Engineer: How does a nanobody grip a surface where aromatic side chains lie among charged groups and exposed backbone? It has to cover the rings without stranding their polar neighbours. Our target is a LysR substrate-binding domain-containing protein from Enterobacteriaceae.

The target sequence is MVIALPRDNPLATQPTLALEQLRDVAPILFPREVAPGLYELVYNSCLRAGIDMQRAWQSSEISSSLSMVNAGFGFALVPQSMTCIQQPNVSYHPLSGAPLKTDIAIAW

The starting nanobody is QVQLQESGGGLVQPGGSLRLSCIASGRTDEIKAQGWFRQVPGKERTFVSGINARLGKTYYVNSVKGRFTISRDRAKNTVYLQMNSLKPEDTAVYYCAAELAGGPDHYWGQGTQVTVSS

Co-folded model of the target and the binder:
Amino acid sequence: MVIALPRDNPLATQPTLALEQLRDVAPILFPREVAPGLYELVYNSCLRAGIDMQRAWQSSEISSSLSMVNAGFGFALVPQSMTCIQQPNVSYHPLSGAPLKTDIAIAW
Amino acid sequence: QVQLQESGGGLVQPGGSLRLSCIASGRTDEIKAQGWFRQVPGKERTFVSGINARLGKTYYVNSVKGRFTISRDRAKNTVYLQMNSLKPEDTAVYYCAAELAGGPDHYWGQGTQVTVSS
């Protein structure tokens, strides 16, 4: 999992980010029913980092989360595999600190 | 603070068109993003379309691409959603939304009903 952030956010100049740095940036969530395990991982990781999840924007699907990042609505946690998709106003940042497991998206 | 006011909803037949308007007032110079979300009963408000305030670029959920067009009139502080080729699945309350700089401040309008039915 990596952080997708608008390129014009001041935090986008950092090579890695901790979720705790994003408490003033609105989270973007995809619907739980699309990927329940990934949703719970994202939700609980943000909650543990002190992000106000009641202020989250809701995407209709995982791919539209990146459209919302492009538009400047907030940040999203996305699988690292999505970083191959170039977006004009999206930068991707590895998480600093404890890694999130994405075993659901990757066959071991 | 920002205040958002939607208008332009209504009842149309399938294949019809509507144009939604959203007038912004207050600290409009701090808006980073504006857009439209929609909500059906029992579900969350979900993204439909957005415009980046600095770049002016537009974004759409796949289900509305080619049918809906978001635009803005900066002189009037107004964002529009032109909704063409409307389908019954587009029936929802449509909300204007804005995200502001300087923290996770975001704002909603009061909503406008769009109903697509024969």

Analyst: All structures and outcomes here come from calculation, not from experiment. Numbering is sequential along each chain, not by an antibody scheme. In the starting model, the binder's framework residues Phe37, Phe47 and Trp108 cover a hydrophobic patch formed by target Trp57, Met68 and Phe73. CDR2 lies by target Asp8, Asn70 and Ala71, while CDR3 reaches Arg55 and Trp57. Each variant is compared with the baseline, the best design so far, and its substitutions carry forward only if it outperforms that baseline.

Engineer: What happens with Gly35Lys, Tyr59Asn and Asp105Tyr in the binder?

Analyst: This variant underperforms badly in silico, and no reliable binding geometry emerges. Tyr59 in CDR2 rests against target Ser67, Asn70 and Ala71 in the baseline. Gly35 in CDR1 grazes target Phe73, so lysine may force bulk and charge into a tight hydrophobic spot.

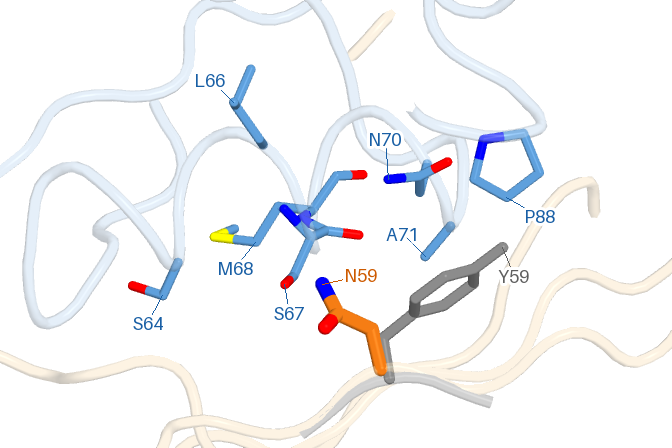
Tyr59Asn is overlaid on the baseline pose near target Ser67, Asn70 and Ala71, with the old side chain gray, the new one orange and target residues blue. These views use one predicted model apiece and draw its polar contacts as dashes; the description keeps to bonds found in a majority of the models.

Engineer: And Ala33Tyr, Tyr59Gln and Gly103Ala?

Analyst: They are predicted to destabilize the complex severely, leaving its arrangement uncertain. Ala33 in CDR1 fits against target Gly72 and Phe73, where a ring may lack room. Gly103 in CDR3 has no lasting contact to lose.

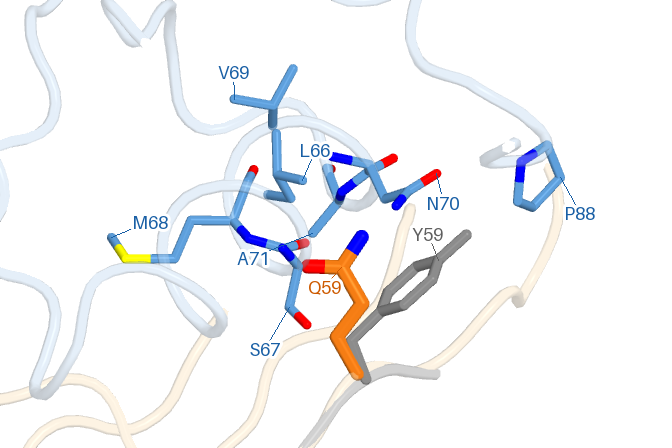
Tyr59Gln is overlaid on the baseline pose beside target Ser67, Asn70 and Ala71.

Engineer: What about Leu55Gln, Glu99Ile and His106Phe?

Analyst: The variant falls far short in silico and cannot be placed reliably. In CDR3, Glu99 hydrogen-bonds to target Trp57, and His106 to the backbone of target Arg55. Neither replacement side chain can do that, which may matter. CDR2's Leu55, which touches target Asn89, changes too.

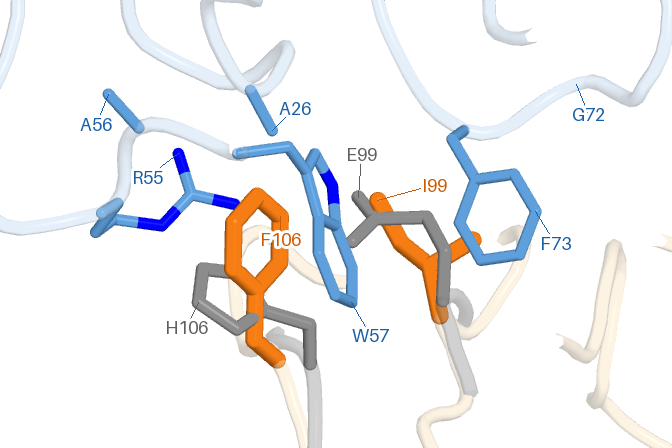
His106Phe and Glu99Ile appear with target Arg55, Trp57 and Phe73.

Engineer: Suppose Ala33Tyr comes with Pro104Gln and Asp105Tyr.

Analyst: Strong destabilization is predicted, without a dependable pose. Tyrosine may again crowd target Gly72 and Phe73, but the CDR3 substitutions could also disturb the hydrogen bond between Pro104's backbone and target Arg55.

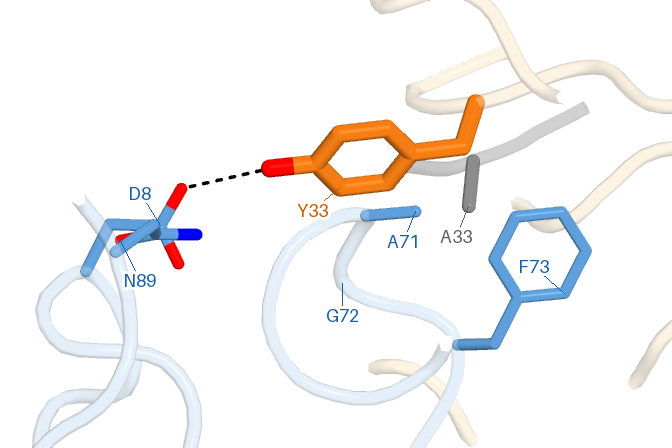
Ala33Tyr is shown beside target Gly72 and Phe73.

Engineer: How do Ile51Phe, Tyr59Ser and Pro104Tyr fare?

Analyst: They underperform in silico. Ser59 hydrogen-bonds to target Asn70 and the backbone of Ser67 and Ala71, while Phe51 in CDR2 only skims Ala71, as isoleucine does. Tyr104 loses the backbone bond to target Arg55, and binder Asn52 rearranges its bonds. The new polar contacts apparently do not make up for the losses.

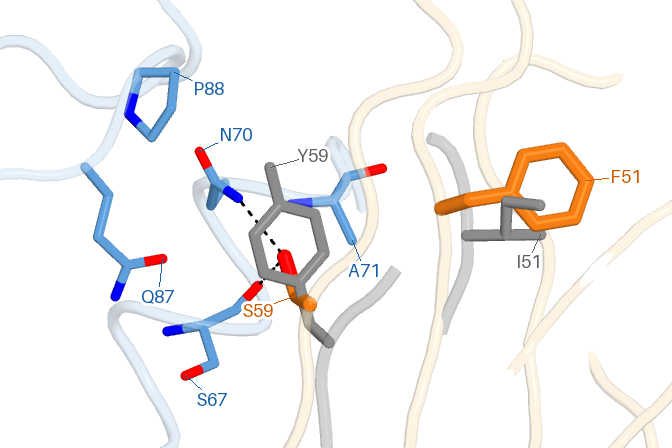
Tyr59Ser and Ile51Phe appear with target Ser67, Asn70 and Ala71.

Engineer: And Leu55Ile, Ala97Val and Pro104Ser?

Analyst: These are predicted to destabilize the complex. Ser104 keeps the backbone bond to target Arg55, but Ile55 lets go of target Asn89. Val97 in CDR3 reaches target Phe73 as well as Trp57, while binder Phe37 loses Phe73 and Glu99 loses its bond to Trp57. Valine may be displacing its neighbours.

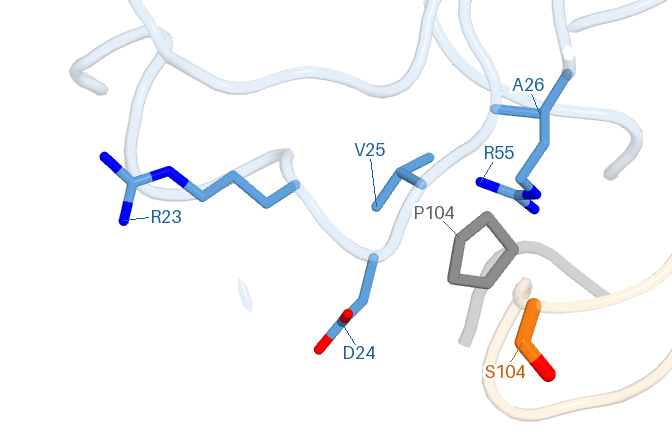
Pro104Ser is shown near target Asp24, Ala26 and Arg55.

Engineer: What comes of Ala33Leu, Gly50Met and Glu99Trp?

Analyst: The variant underperforms by a wide margin in silico, with its docking unresolved. All these positions border target Phe73, including Gly50 in CDR2, and all grow larger. Even hydrophobic side chains may overfill that space.

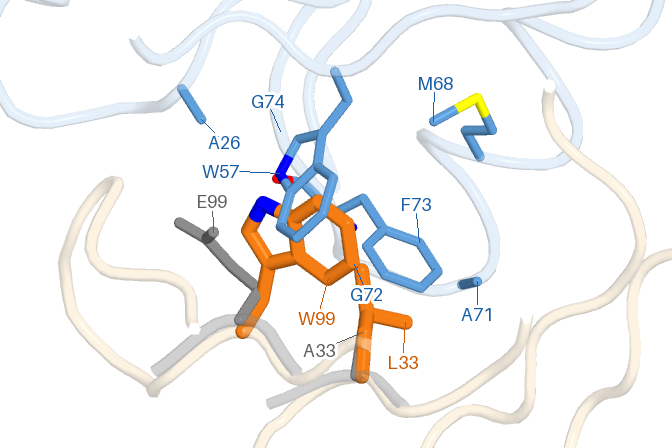
Glu99Trp and Ala33Leu are overlaid on the baseline pose near target Trp57, Gly72 and Phe73.

Engineer: Take Gly35Arg, Ile51Leu and Asp105Ser.

Analyst: A large destabilization is predicted, and no trustworthy pose results. The original residues only brush target Phe73, Ala71 and Arg55, respectively. As with lysine, a long cation at binder position 35 may not fit, although Asp105 is replaced in both cases too.

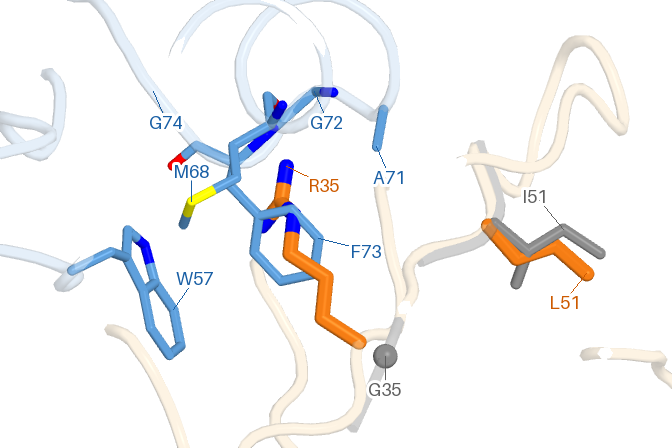
Gly35Arg and Ile51Leu are overlaid on the baseline pose near target Trp57, Ala71 and Phe73.

Engineer: What about Ile51Met, Arg54Asn and Ala97Tyr?

Analyst: In silico this underperforms severely, with no settled binding mode. Asparagine cannot reproduce the salt bridge from CDR2's Arg54 to target Asp8, and tyrosine may be too big for Ala97's place against target Trp57. Either could contribute.

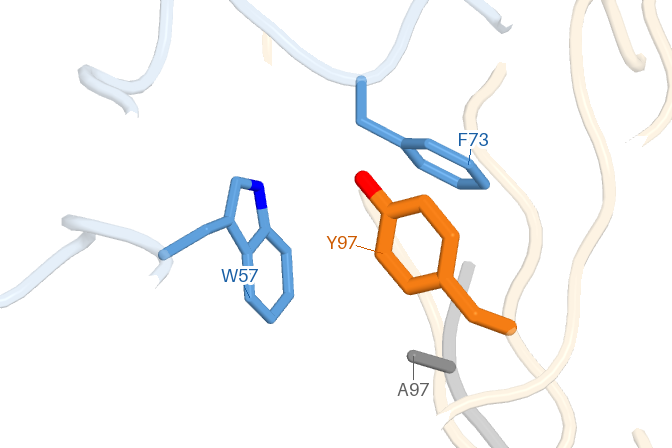
Ala97Tyr is shown with target Trp57 and Phe73.

Engineer: How about Lys57Gln, Glu99Arg and Gly103Ser?

Analyst: This variant outperforms in silico and becomes the baseline. Gln57 in CDR2 meets target Pro88, whereas lysine has no stable partner. Arg99 trades glutamate's bond to target Trp57 for one to the Gly72 backbone and stays against Phe73. Arginine plausibly suits this edge because its long stem can cover a ring while its tip donates to a carbonyl. Ser103 merely grazes target Asp24, and the credit cannot be divided.

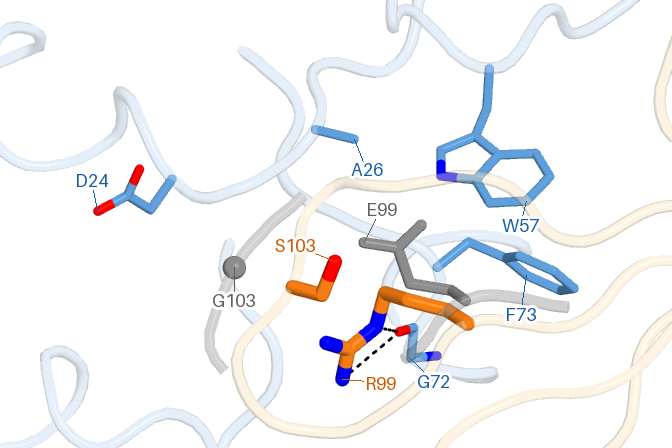
Glu99Arg and Gly103Ser appear with target Asp24, Trp57, Gly72 and Phe73.

Engineer: What do Asn52His, Tyr59Gly and Gly102Pro do?

Analyst: They are predicted to stabilize the complex, so they carry forward. Asn52 bonds to the backbone of target Asn70, whereas His52 hydrogen-bonds to Asp8 and pairs backbone to backbone with Ala71. Gly59 gives up most of tyrosine's contact, but binder Gln57 gains target Asn70 and Asn89, and Leu55 gains Asp8. Removing the ring may let CDR2 settle differently. Pro102 has no lasting contact, though it might stiffen CDR3.

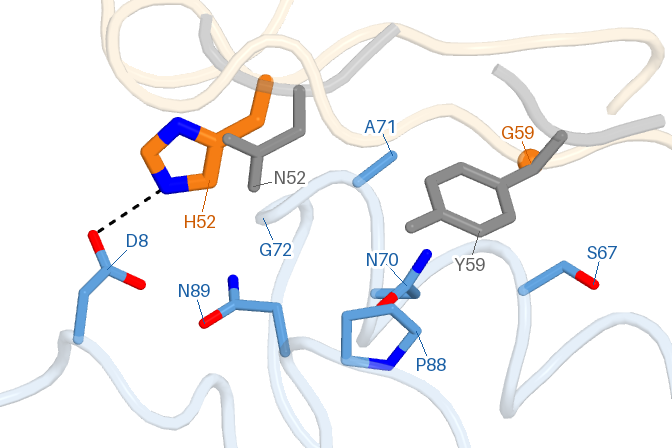
Asn52His and Tyr59Gly appear with target Asp8, Ser67, Asn70 and Ala71.

Engineer: And Gly50Tyr, Ile51Trp and Leu55His?

Analyst: They underperform heavily in silico, and the pose is unreliable. Gly50 and Ile51 lightly touch target Ala71 and Phe73, so large rings there may crowd the interface or distort CDR2. Histidine also replaces the leucine lying against target Asp8.

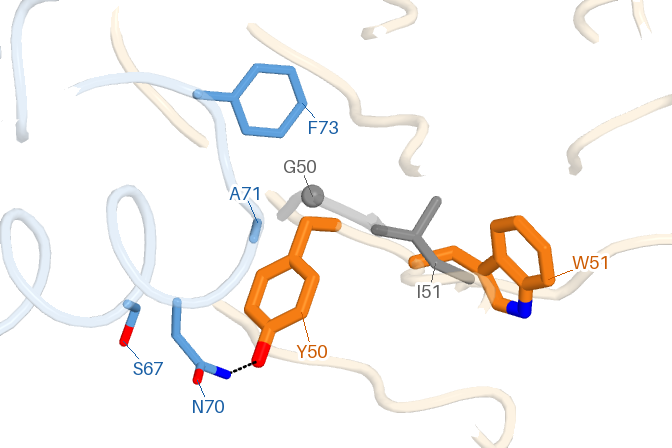
Gly50Tyr and Ile51Trp are shown near target Ala71 and Phe73.

Engineer: Suppose Gly50Tyr comes with Gly59Asn and Asp105Asn.

Analyst: The complex is predicted to be greatly destabilized, with no clear arrangement. Every enlargement of Gly50 so far accompanies this result, suggesting little room beside target Ala71 and Phe73, though none is tested alone.

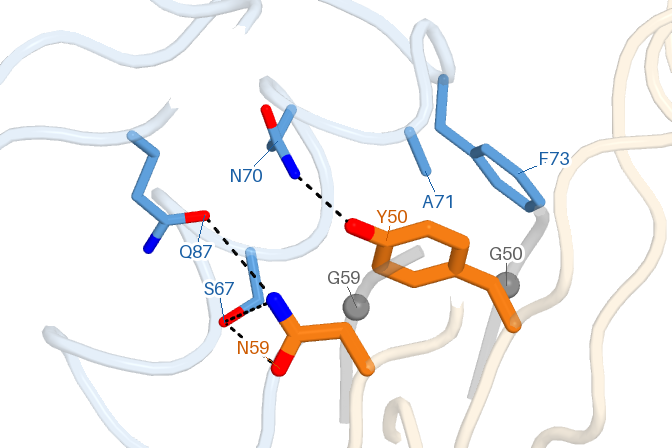
Gly50Tyr and Gly59Asn appear with target Ser67, Ala71 and Phe73.

Engineer: What follows from Leu55Lys, Thr58His and Gly59Ser?

Analyst: The variant underperforms sharply in silico. Lys55 gains a hydrogen bond to target Asn89, and Ser59 bonds to target Ser67 and Asn70. However, His58 loses threonine's backbone bond to Asn70, binder His52 loses its backbone pairing with Ala71, and Arg54 loses its salt bridge to Asp8. CDR2 may be shifting, but the contacts do not fully explain so large a drop.

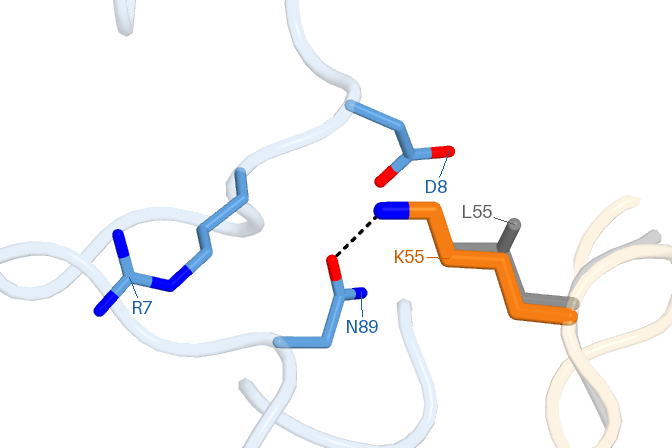
Leu55Lys is shown with target Arg7, Asp8 and Asn89.

Engineer: How do Ile51Val, Gly59Val and Pro104Arg compare?

Analyst: Destabilization is predicted. Arg104 forms a salt bridge with target Asp24 but sits close to target Arg55, whose like charge probably offsets the gain. Val59 restores contact with target Ser67, Asn70 and Ala71, yet binder His52 loosens against Asp8 and Ala71. Val51 still just grazes Ala71.

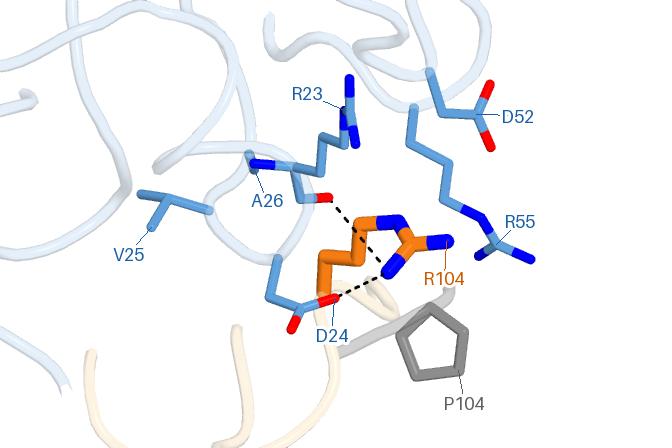
Pro104Arg is shown with target Arg23, Asp24 and Arg55.

Engineer: What about Lys32Arg, Gln34Glu and Pro104Asp?

Analyst: These outperform in silico and form the new baseline. Where proline rests against target Arg55, Asp104 makes a salt bridge and a backbone hydrogen bond, and it also bonds to the backbone of target Ala26. In CDR1, Arg32 goes beyond lysine's glancing contact with target Ala71 to form a salt bridge with Asp8, which binder Arg54 gives up. Glu34, like glutamine, hardly meets target Phe73. Charge matching plausibly drives the gain, though no substitution is isolated.

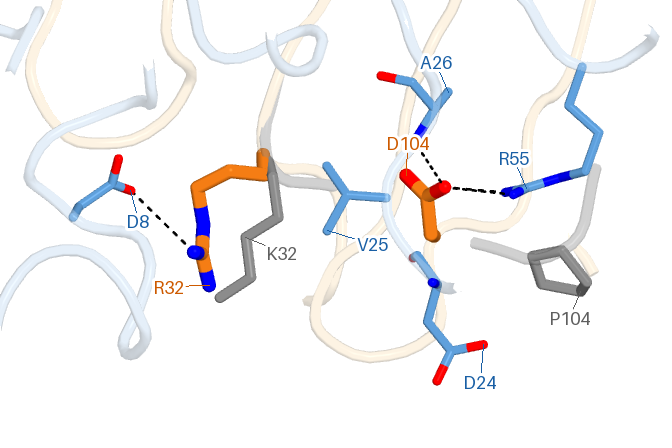
Pro104Asp and Lys32Arg appear with target Asp8, Ala26 and Arg55, the old binder overlaid on the new pose.

Engineer: And Arg32Leu, Gln57Lys and His106Phe?

Analyst: The variant underperforms in silico. Lys57 keeps glutamine's contacts with target Asn70, Pro88 and Asn89, and Phe106 keeps histidine's with target Arg55 and Trp57. Leu32 forfeits the salt bridge to target Asp8, which seems the likeliest cost.

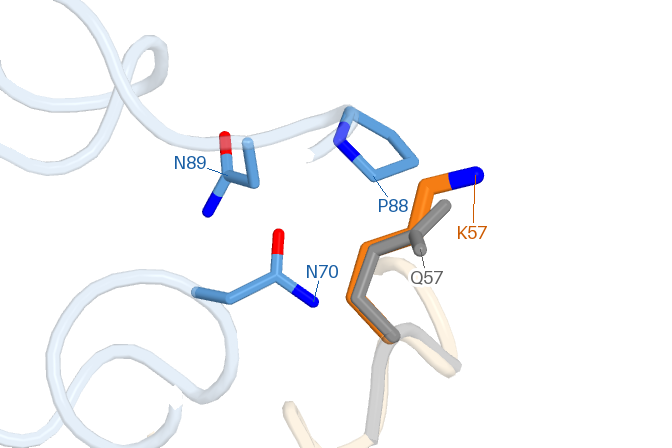
Gln57Lys is shown with target Asn70, Pro88 and Asn89.

Engineer: What happens with Ala33Leu, Gln57Lys and Asp104Tyr?

Analyst: They are predicted to destabilize the complex greatly, and its geometry becomes uncertain. Tyrosine lacks the charge that pairs Asp104 with target Arg55, and leucine may again crowd target Gly72 and Phe73.

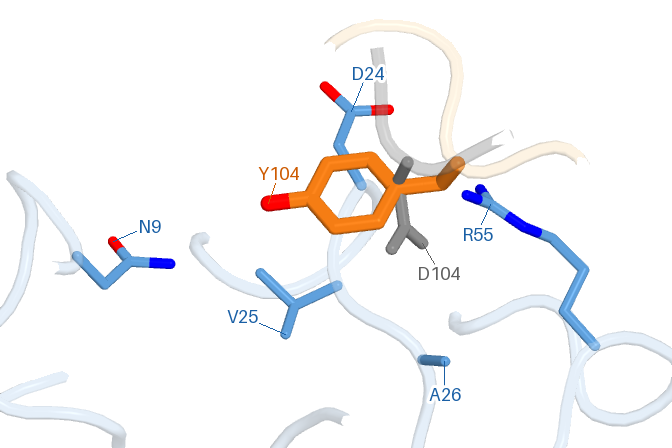
Asp104Tyr is shown near target Asp24, Ala26 and Arg55.

Engineer: And Leu55Val, Ala97Leu and Arg99Asn?

Analyst: This underperforms substantially in silico. The shorter Asn99 keeps target Trp57 but loses Phe73 and the bond to Gly72, while Val55 loses target Asn89. Leu97 gains target Phe73, yet binder Ala33 leaves Gly72, and Arg32 swaps its Asp8 salt bridge for a bond to the Gly72 backbone. The added hydrophobic contact apparently cannot repay these losses.

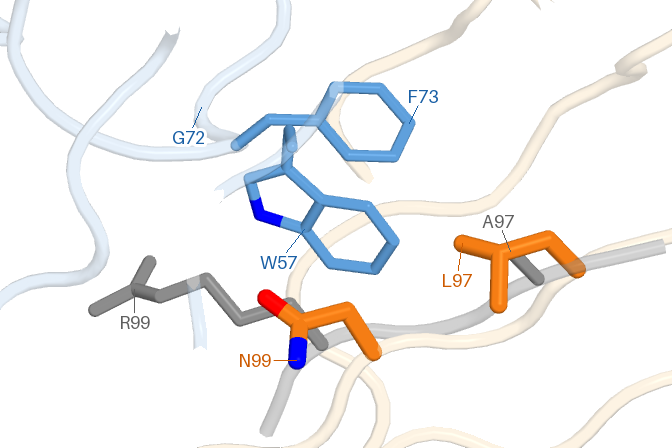
Arg99Asn and Ala97Leu appear with target Trp57, Gly72 and Phe73.

Engineer: Which design comes out best overall?

Analyst: The one carrying Lys32Arg, Gln34Glu, Asn52His, Lys57Gln, Tyr59Gly, Glu99Arg, Gly102Pro, Gly103Ser and Pro104Asp. It far outperforms the starting nanobody in silico, and its interface is predicted with confidence.

Its sequence is QVQLQESGGGLVQPGGSLRLSCIASGRTDEIRAEGWFRQVPGKERTFVSGIHARLGQTGYVNSVKGRFTISRDRAKNTVYLQMNSLKPEDTAVYYCAARLAPSDDHYWGQGTQVTVSS

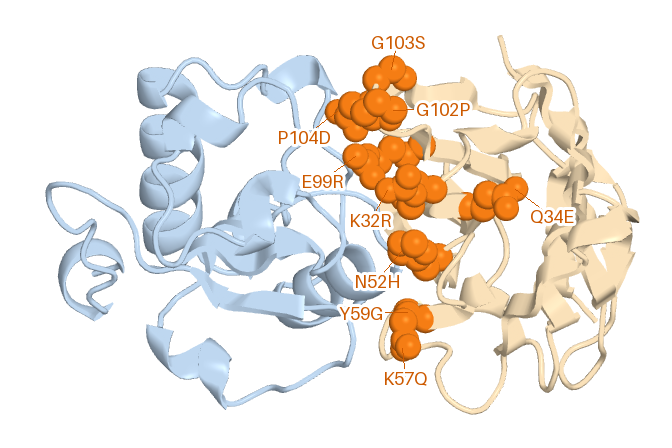
The whole final complex is shown with the target pale blue, the binder pale orange and side chains that differ from the start as orange spheres.

Engineer: So what does this target want from a binder?

Analyst: The predictions favor keeping Phe37, Phe47 and Trp108 over target Trp57, Met68 and Phe73, along with Phe47's backbone pairing to target Gln58. Around that core, they favor matched polar partners: Arg32 and His52 for target Asp8, Asp104 for target Arg55, and Arg99 reaching across Phe73 to the Gly72 backbone. In CDR2, the preferred set is Leu55, Gln57, Thr58 and Gly59, facing the region around target Asn70, Pro88 and Asn89.

They disfavor enlarging binder Ala33, Gly35, Gly50 or Ala97, putting a positive charge next to target Arg55, or leaving target Asp8 without a salt bridge. Because substitutions always come in groups, each preference is an inference. Overall, the predictions favor small residues where the surfaces meet closely and complementary charges at the rim.